Designing a Nanobody Against a SWIB/MDM2 Domain

The target is the SWIB/MDM2 domain of zinc finger CCCH domain-containing protein 19 from Arabidopsis thaliana.

Target sequence: SDETMEWASKELLDLVVHMRRGDRSFLPMLEVQTLLLAYIKRYNLRDPRRKSQVICDSRLQNLFGKSHVGHFEMLNLLDSHFLK

Starting nanobody, numbered sequentially rather than by an antibody scheme: DVQLVESGGGLVQPGGSLRLSCAASGFTDPPPLSGWFRQAPGKEREFIGAIRKSGGTTYYAVSEKGRFTISRDNSKNTLYLQMNSLRPEDTAVYYCAADSRRSYISVFSEFYSYWGQGTLVTVSS

Structure prediction before any mutation:
């Protein structure tokens, strides 16, 4: 299927396509982290009470499966979205 | 007492080069992850690149690849950033950072436990 031919899960591709104006080309982990950081900043998703936490919007909730996520936790979850 | 101290900043003309140093002290062992960030006026801190303790493995932000080189001298506990072909847009305070518990490479500044005070690089004619 299309999912088995893609380099990433549909949830991660949704973020990538959103941030890259439709471009779904492969990005290595470091570049995905850069897009995620830009996304968090653009939508002001940092928890003002706990700066180490991100308050997930609907897209990040689909991606991470949580309403709040810490930075280390995000990196671990992101890895699972890269398909091999 | 754990300390990171950057040096080597200054005024340089466009097209020039600078080598920044980051001396680490107070660590019982060299930190497993060390890296460089910068902060331009009015902007948030930006990842430049990182290097692992195990040597040879370096990671760079794509925008800086080819102009900047990170290296380390474990005998001196010193991290270096060689910057070439400098542009006015490279004007920023440059920070070295380290984390003692993890070796995961991260662009998120929150990942790094230790920070230097920064060294100013100004690129102007």
């Amino acid at each position: 299927s299309d999912e088995t031919m893609e380099w990433a899960s549909k949830e991660l591709l949704d973020l990538v396509v959103h941030m890259r104006r439709g471009d779904r080309s492969f990005l290595p982990m470091l570049e995905v982290q850069t897009l995620l950081l830009a996304y968090i900043k653009r939508y002001n998703l940092r928890d003002p009470r706990r700066k180490s936490q991100v308050i997930c919007d609907s897209r990040l909730q689909n991606l991470f499966g949580k309403s709040h996520v810490g930075h280390f936790e995000m990196l671990n979850l992101l890895d699972s979205h890269f398909l091999k | 007492d754990v300390q990171l101290v950057e040096s080597g900043g200054g005024l340089v003309q466009p097209g020039g080069s600078l080598r920044l140093s980051c001396a680490a002290s107070g660590f019982t062992d060299p930190p497993p992850l060390s890296g460089w960030f910068r902060q331009a006026p009015g902007k948030e801190r930006e990842f430049i690149g990182a290097i692992r303790k195990s040597g040879g493995t370096t990671y760079y932000a794509v925008s800086e690849k080819g102009r900047f080189t990170i290296s380390r001298d474990n005998s001196k506990n010193t991290l270096y950033l060689q910057m070439n072909s400098l542009r006015p847009e490279d004007t920023a305070v440059y920070y070295c950072a380290a984390d003692s518990r993890r070796s995961y490479i991260s662009v998120f500044s929150e990942f790094y436990s230790y920070w230097g005070q920064g060294t100013l690089v100004t690129v102007s004619s």

Every structure and outcome here is a computed prediction, not a measurement.

Problem: How does the starting design respond to E110S, in the binder's CDR3 loop?

Solution: The variant scores far below the start. Glu110 forms a salt bridge with the target's Arg46 and rests against its His71; with serine, no reliable complex is predicted. A short, neutral side chain probably cannot replace either interaction.

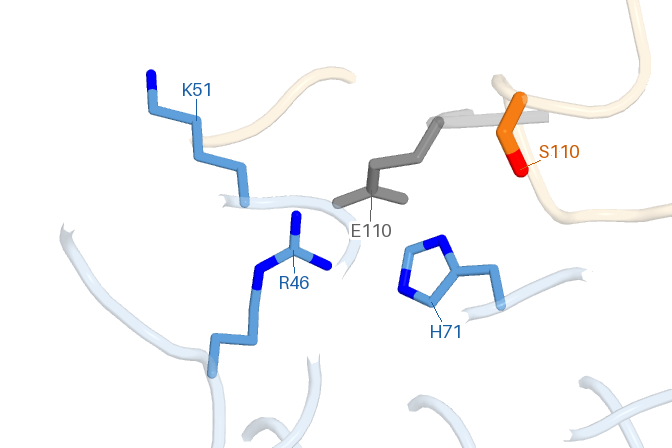
E110S, with the old side chain in gray, the new one in orange, and the target's Arg46, Lys51 and His71 in blue. The close-ups each come from a single predicted structure, whose polar contacts are dashed; the text counts only contacts that most of the models share.

Problem: What happens when CDR3 takes S106T, V107Y and E110Q together?

Solution: This variant also lands far below the start, with no dependable placement on the target. Originally, Ser106 grazes the target's Gln33 and Leu75, Val107 lies against Leu30 and Gln33, and Glu110 pairs with Arg46. Added bulk or lost charge could be responsible, but the three edits cannot be separated here.

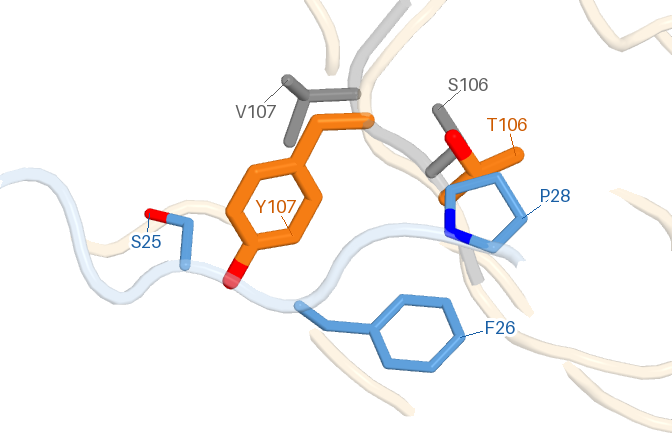
V107Y and S106T near the target's Ser25, Phe26 and Pro28, with the old binder overlaid on the new pose.

Problem: Where does L33V, in the binder's CDR1, leave the design?

Solution: It scores above the start and becomes the parent sequence, on which the next edits are made. Neither leucine nor valine here keeps steady contact with the target. Elsewhere, the binder's Tyr59 and Ile105 gain packing against the target's Leu30, and Tyr104 gains a hydrogen bond to the target's Asn76. The smaller side chain may act indirectly, letting neighboring loops settle differently.

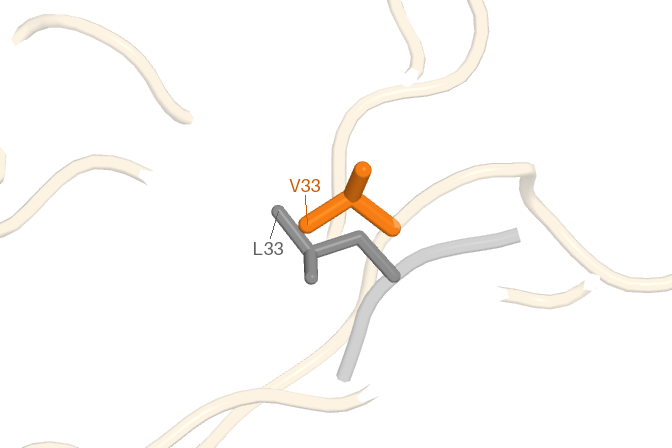
L33V on the binder, with no target residue near enough to draw.

Problem: What does the CDR3 edit F108M do to this parent sequence?

Solution: The score falls far below the parent's, and the predicted complex becomes uncertain. Phe108 sits among the target's Leu36, Leu37, Ile40, His71 and Met74, a largely hydrophobic patch formed by helices. Methionine is hydrophobic too, so the patch seems to need the breadth and rigidity of the ring.

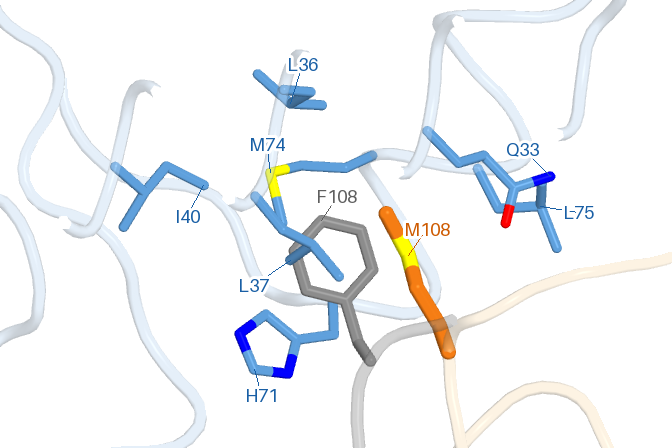
F108M among the target's Gln33, Leu36, Leu37, Ile40, His71, Met74 and Leu75.

Problem: Suppose D29S in CDR1 joins D99E and F111W in CDR3. How does the variant compare?

Solution: It scores about level with the parent sequence and is not kept. Trp111 covers the target's Phe72 and Leu75 just as Phe111 does, so the larger ring finds no new partner. Position 29 has no steady target contact either way, and Glu99 loses Asp99's faint touch on Phe72. The binder's Tyr104 shifts its hydrogen bond from the target's Asn76 to Asp79.

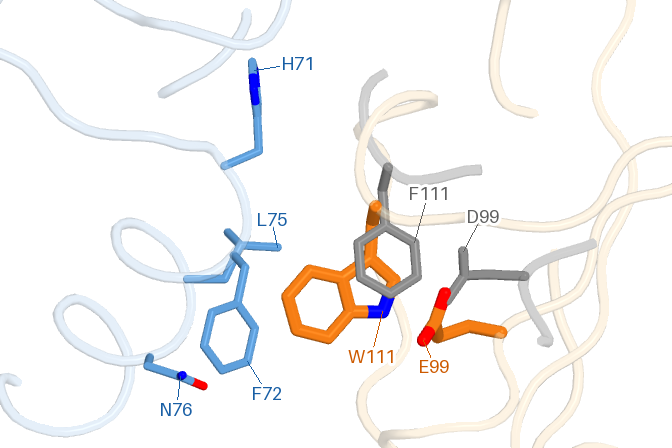
F111W and D99E with the target's His71, Phe72, Leu75 and Asn76.

Problem: And if D29S and D99E are combined with F111M?

Solution: The variant scores far above the parent sequence, and all three edits carry forward. Met111 keeps the target's Phe72 and Leu75 and also reaches His71. The binder's Tyr104 gains packing against Phe72, while its Tyr59 and Ile105 leave the target's Leu30. Only position 111 differs from the preceding variant, so methionine outperforms tryptophan here, perhaps because a flexible chain fits where a rigid ring cannot.

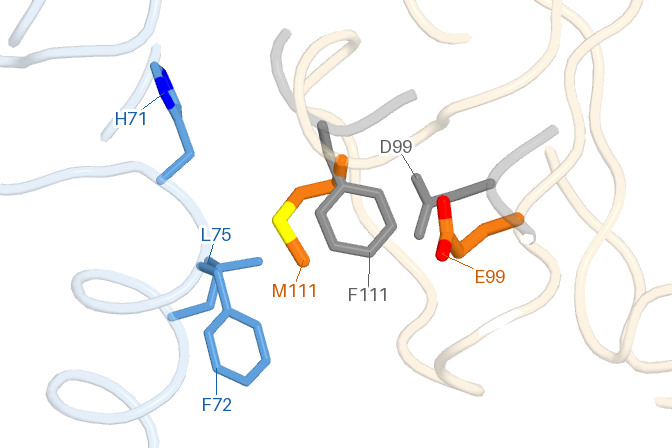
F111M and D99E beside the target's His71, Phe72 and Leu75.

Problem: With Ser29 and Glu99 retained in the binder, what does the reversal M111F do?

Solution: It scores below the parent sequence, so Met111 stays. Phenylalanine still meets the target's Phe72 and Leu75 but misses His71. The framework residues Glu44, Phe47 and Val62 lose their respective contacts with the target's Lys41, Leu30 and Glu31, although the binder's Tyr59 and Arg101 gain contacts. This single edit shows that methionine itself contributes to the earlier gain.

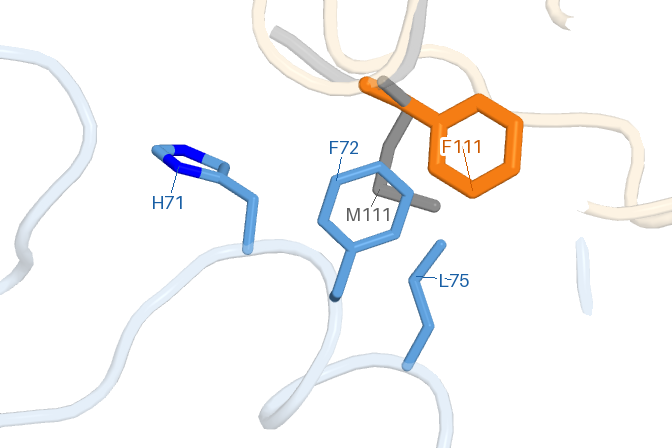
M111F beside the target's His71, Phe72 and Leu75.

Problem: How does CDR3 take I105W, S106F and E110T at once?

Solution: The result is far below the parent sequence, with no trustworthy binding geometry. In the parent, the Ile105 backbone and Ser106 both hydrogen-bond to the target's Gln33, and Glu110 leans on its His71. Two large rings might disrupt the fit around Gln33, but Glu110 is replaced too, so no one edit can be blamed.

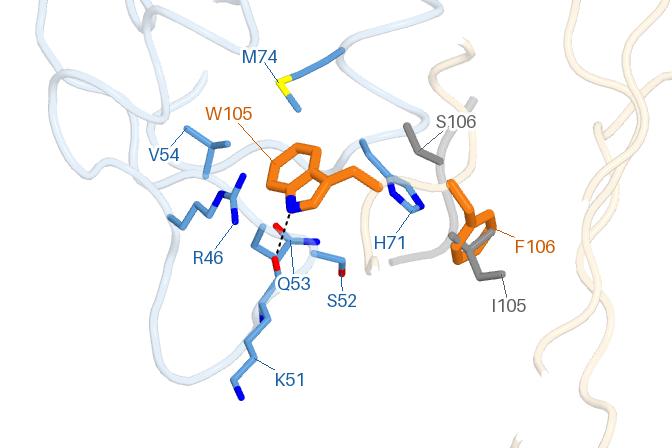
I105W and S106F with target residues including Arg46, Lys51, His71 and Met74, the old binder overlaid on the new pose.

Problem: What follows from V107I, which adds one carbon to a CDR3 side chain?

Solution: The variant drops far below the parent sequence. Val107 nestles against the target's Leu30, Gln33 and Leu37 while its backbone hydrogen-bonds to Gln33. With isoleucine, the model finds no convincing arrangement. Because the chemistry is so similar, a tight limit on space is the likely explanation.

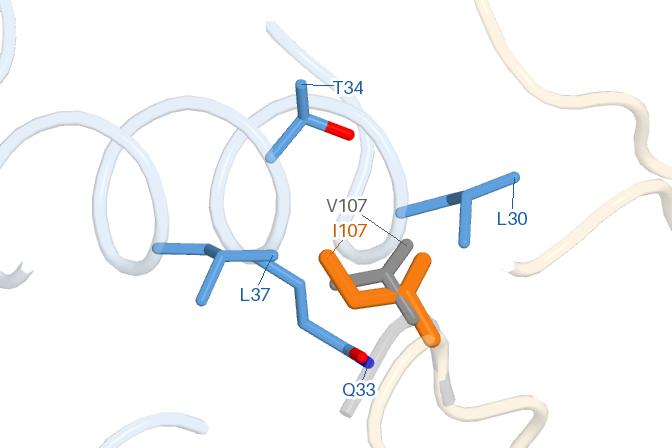
V107I with the target's Leu30, Gln33, Thr34 and Leu37.

Problem: How does R102L, exchanging a charged CDR3 residue for a hydrophobic one, fare?

Solution: It scores far below the parent sequence. Arg102 lies against the target's Phe72, which leucine only brushes. Framework contacts with the target's Lys41, Leu30 and Glu31 also go, while the binder's Tyr59 picks up Leu30, Glu31 and Thr34. Arginine's length and flat, positive tip plausibly suit the aromatic ring better.

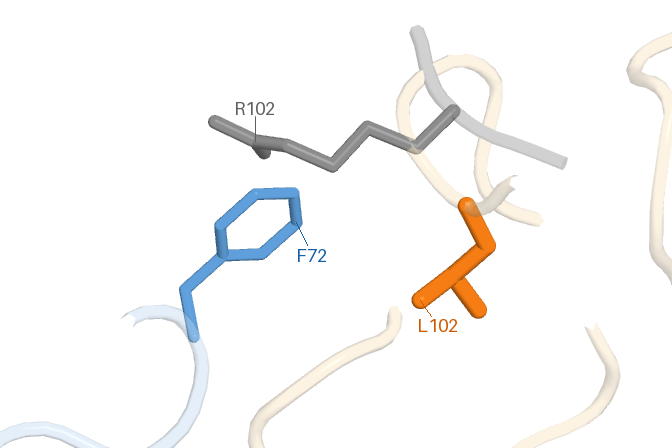
R102L next to the target's Phe72.

Problem: What is the effect of M111E in CDR3?

Solution: The score is far below the parent's, and the binder has no well-defined position. Met111 contacts the target's His71, Phe72 and Leu75. Glutamate has comparable reach, but burying its charge against this mostly nonpolar surface is probably costly.

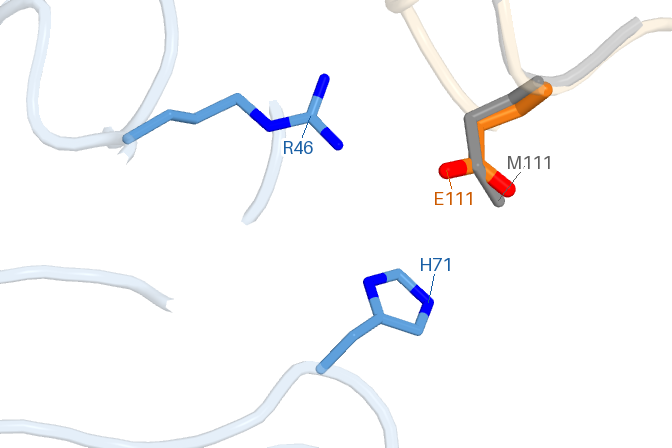
M111E near the target's Arg46 and His71, with the old binder overlaid on the new pose.

Problem: Where does the CDR3 edit Y104M place the design?

Solution: It scores above the parent sequence and takes its place. Tyr104 packs against the target's Phe72 and Asn76 and hydrogen-bonds to Asn76, whereas Met104 settles against the target's Leu75. That nonpolar contact may be worth more than a hydrogen bond for which water can compete.

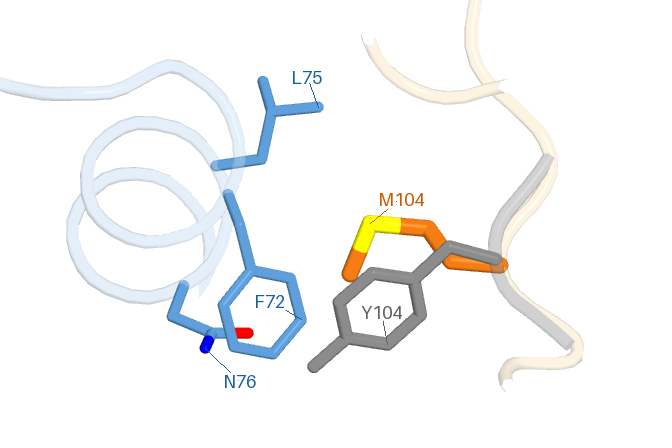
Y104M with the target's Phe72, Leu75 and Asn76.

Problem: With Met104 now in the binder, how does V107Y perform alone?

Solution: It comes in far below the parent sequence. Valine's packing against the target's Leu30, Gln33 and Leu37 gives way to an unreliable prediction of the complex. Tyrosine and isoleucine differ chemically but are both larger than valine, which supports the idea of limited room.

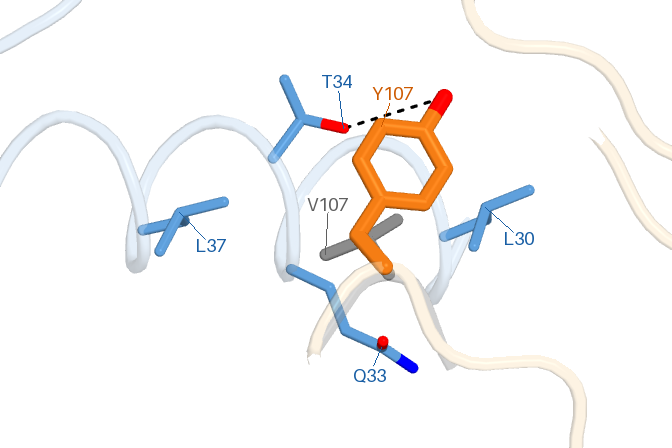
V107Y with the target's Leu30, Gln33, Thr34 and Leu37.

Problem: What comes of I105Q, which makes a CDR3 side chain polar?

Solution: This variant scores far below the parent sequence. Gln105 keeps the backbone hydrogen bond to the target's Gln33 and adds packing against Leu30, so the local contacts do not explain the drop. Farther away, the target's Arg46 switches its salt bridge from the binder's Glu44 to Glu110, and Tyr59 replaces Phe47 and Val62 against the target's Leu30 and Glu31. The binder may be sitting less favorably overall.

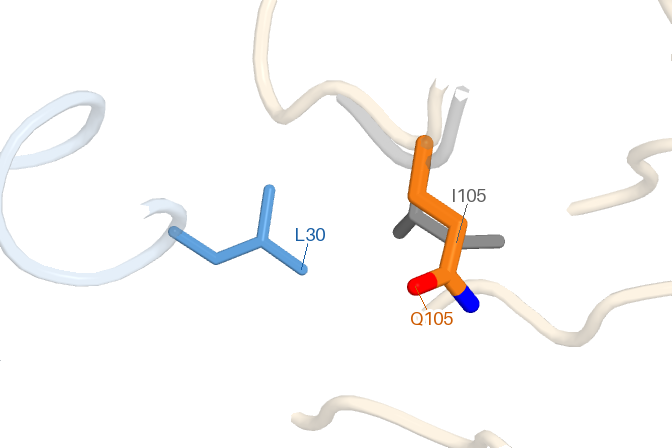
I105Q beside the target's Leu30.

Problem: How does M111N, placing a neutral amide in CDR3, compare?

Solution: It falls far below the parent sequence. Asn111 touches the target's Phe72 and hydrogen-bonds to its backbone, but lacks methionine's contacts with His71 and Leu75. The binder's Glu44 also loses the target's Arg46, and the packing around the target's Leu30 is rearranged. A new hydrogen bond apparently cannot make up for a shorter, more polar side chain.

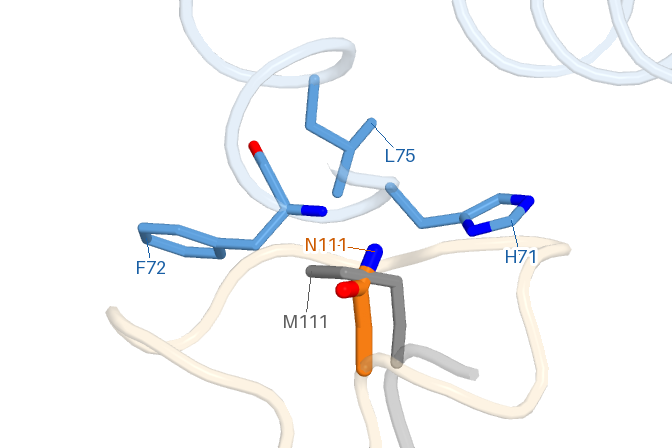
M111N with the target's His71, Phe72 and Leu75.

Problem: What happens when Y59I in CDR2 accompanies S106N and M111E in CDR3?

Solution: The combination scores far below the parent sequence and yields no credible complex. In the parent, Tyr59 only skims the target's Leu30, Ser106 hydrogen-bonds to its Gln33, and Met111 spans its His71, Phe72 and Leu75. M111E alone causes a similar drop in an earlier parent and may be enough here; the effects of the other two edits are unknown.

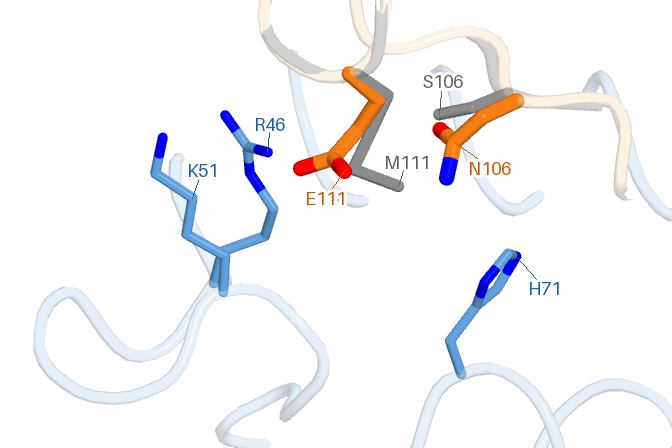
M111E and S106N near the target's Arg46, Lys51 and His71, with the old binder overlaid on the new pose.

Problem: What does reversing a CDR3 charge with E110R do?

Solution: It puts the variant far below the parent sequence, without a dependable docking arrangement. In this parent, Glu110 rests on the target's His71 without the salt bridge seen at the start. Even so, the target's Arg46 and Lys51 are nearby and may repel an arginine, whose greater size could also interfere.

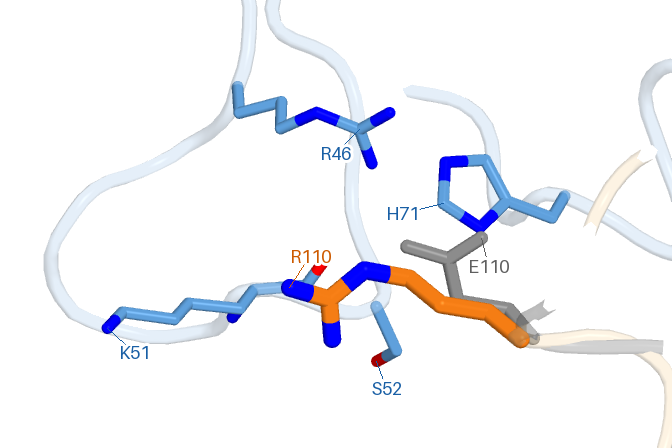
E110R with the target's Arg46, Lys51, Ser52 and His71.

The best design overall is the Y104M variant, which also carries D29S, L33V, D99E and F111M. It scores far above the start, and its interface is predicted with confidence.

Final sequence: DVQLVESGGGLVQPGGSLRLSCAASGFTSPPPVSGWFRQAPGKEREFIGAIRKSGGTTYYAVSEKGRFTISRDNSKNTLYLQMNSLRPEDTAVYYCAAESRRSMISVFSEMYSYWGQGTLVTVSS

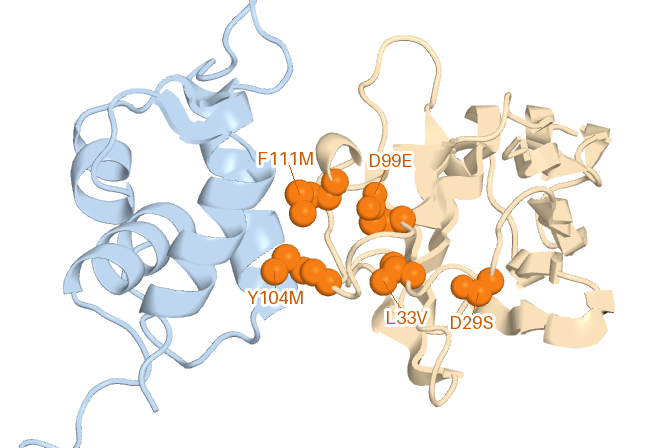
The whole final complex, with the target in pale blue, the binder in pale orange, and side chains that differ from the start as orange spheres.

What, then, does this target want? The predictions favor an interface carried mainly by CDR3, with hydrophobic side chains of particular shapes. Binder position 108 suits a phenylalanine ring among the target's Leu36, Leu37, Ile40 and Met74, and position 107 suits a compact valine beside Leu30, Gln33 and Leu37. Flexible methionine is the best residue tried at 111, across the target's His71, Phe72 and Leu75, and it is preferred to tyrosine at 104.

Around that core, the predictions favor keeping Arg102 against the target's Phe72 and an acidic Glu110 near its His71 and Arg46. The best model also retains hydrogen bonds from binder residues 105 to 107 to the target's Gln33. Its framework contributes Glu44 salt bridges to the target's Lys41 and Arg46, with Phe47 and Val62 against Leu30 and Glu31, though no edit tests these framework residues directly. Away from the contact surface, valine is favored over leucine at binder position 33, while the separate value of Ser29 and Glu99 remains unknown.

The predictions argue against enlarging Val107, removing the ring at 108, replacing Glu110 with serine or arginine, shortening Arg102 to leucine, and putting glutamine at 105 or a polar or charged residue at 111.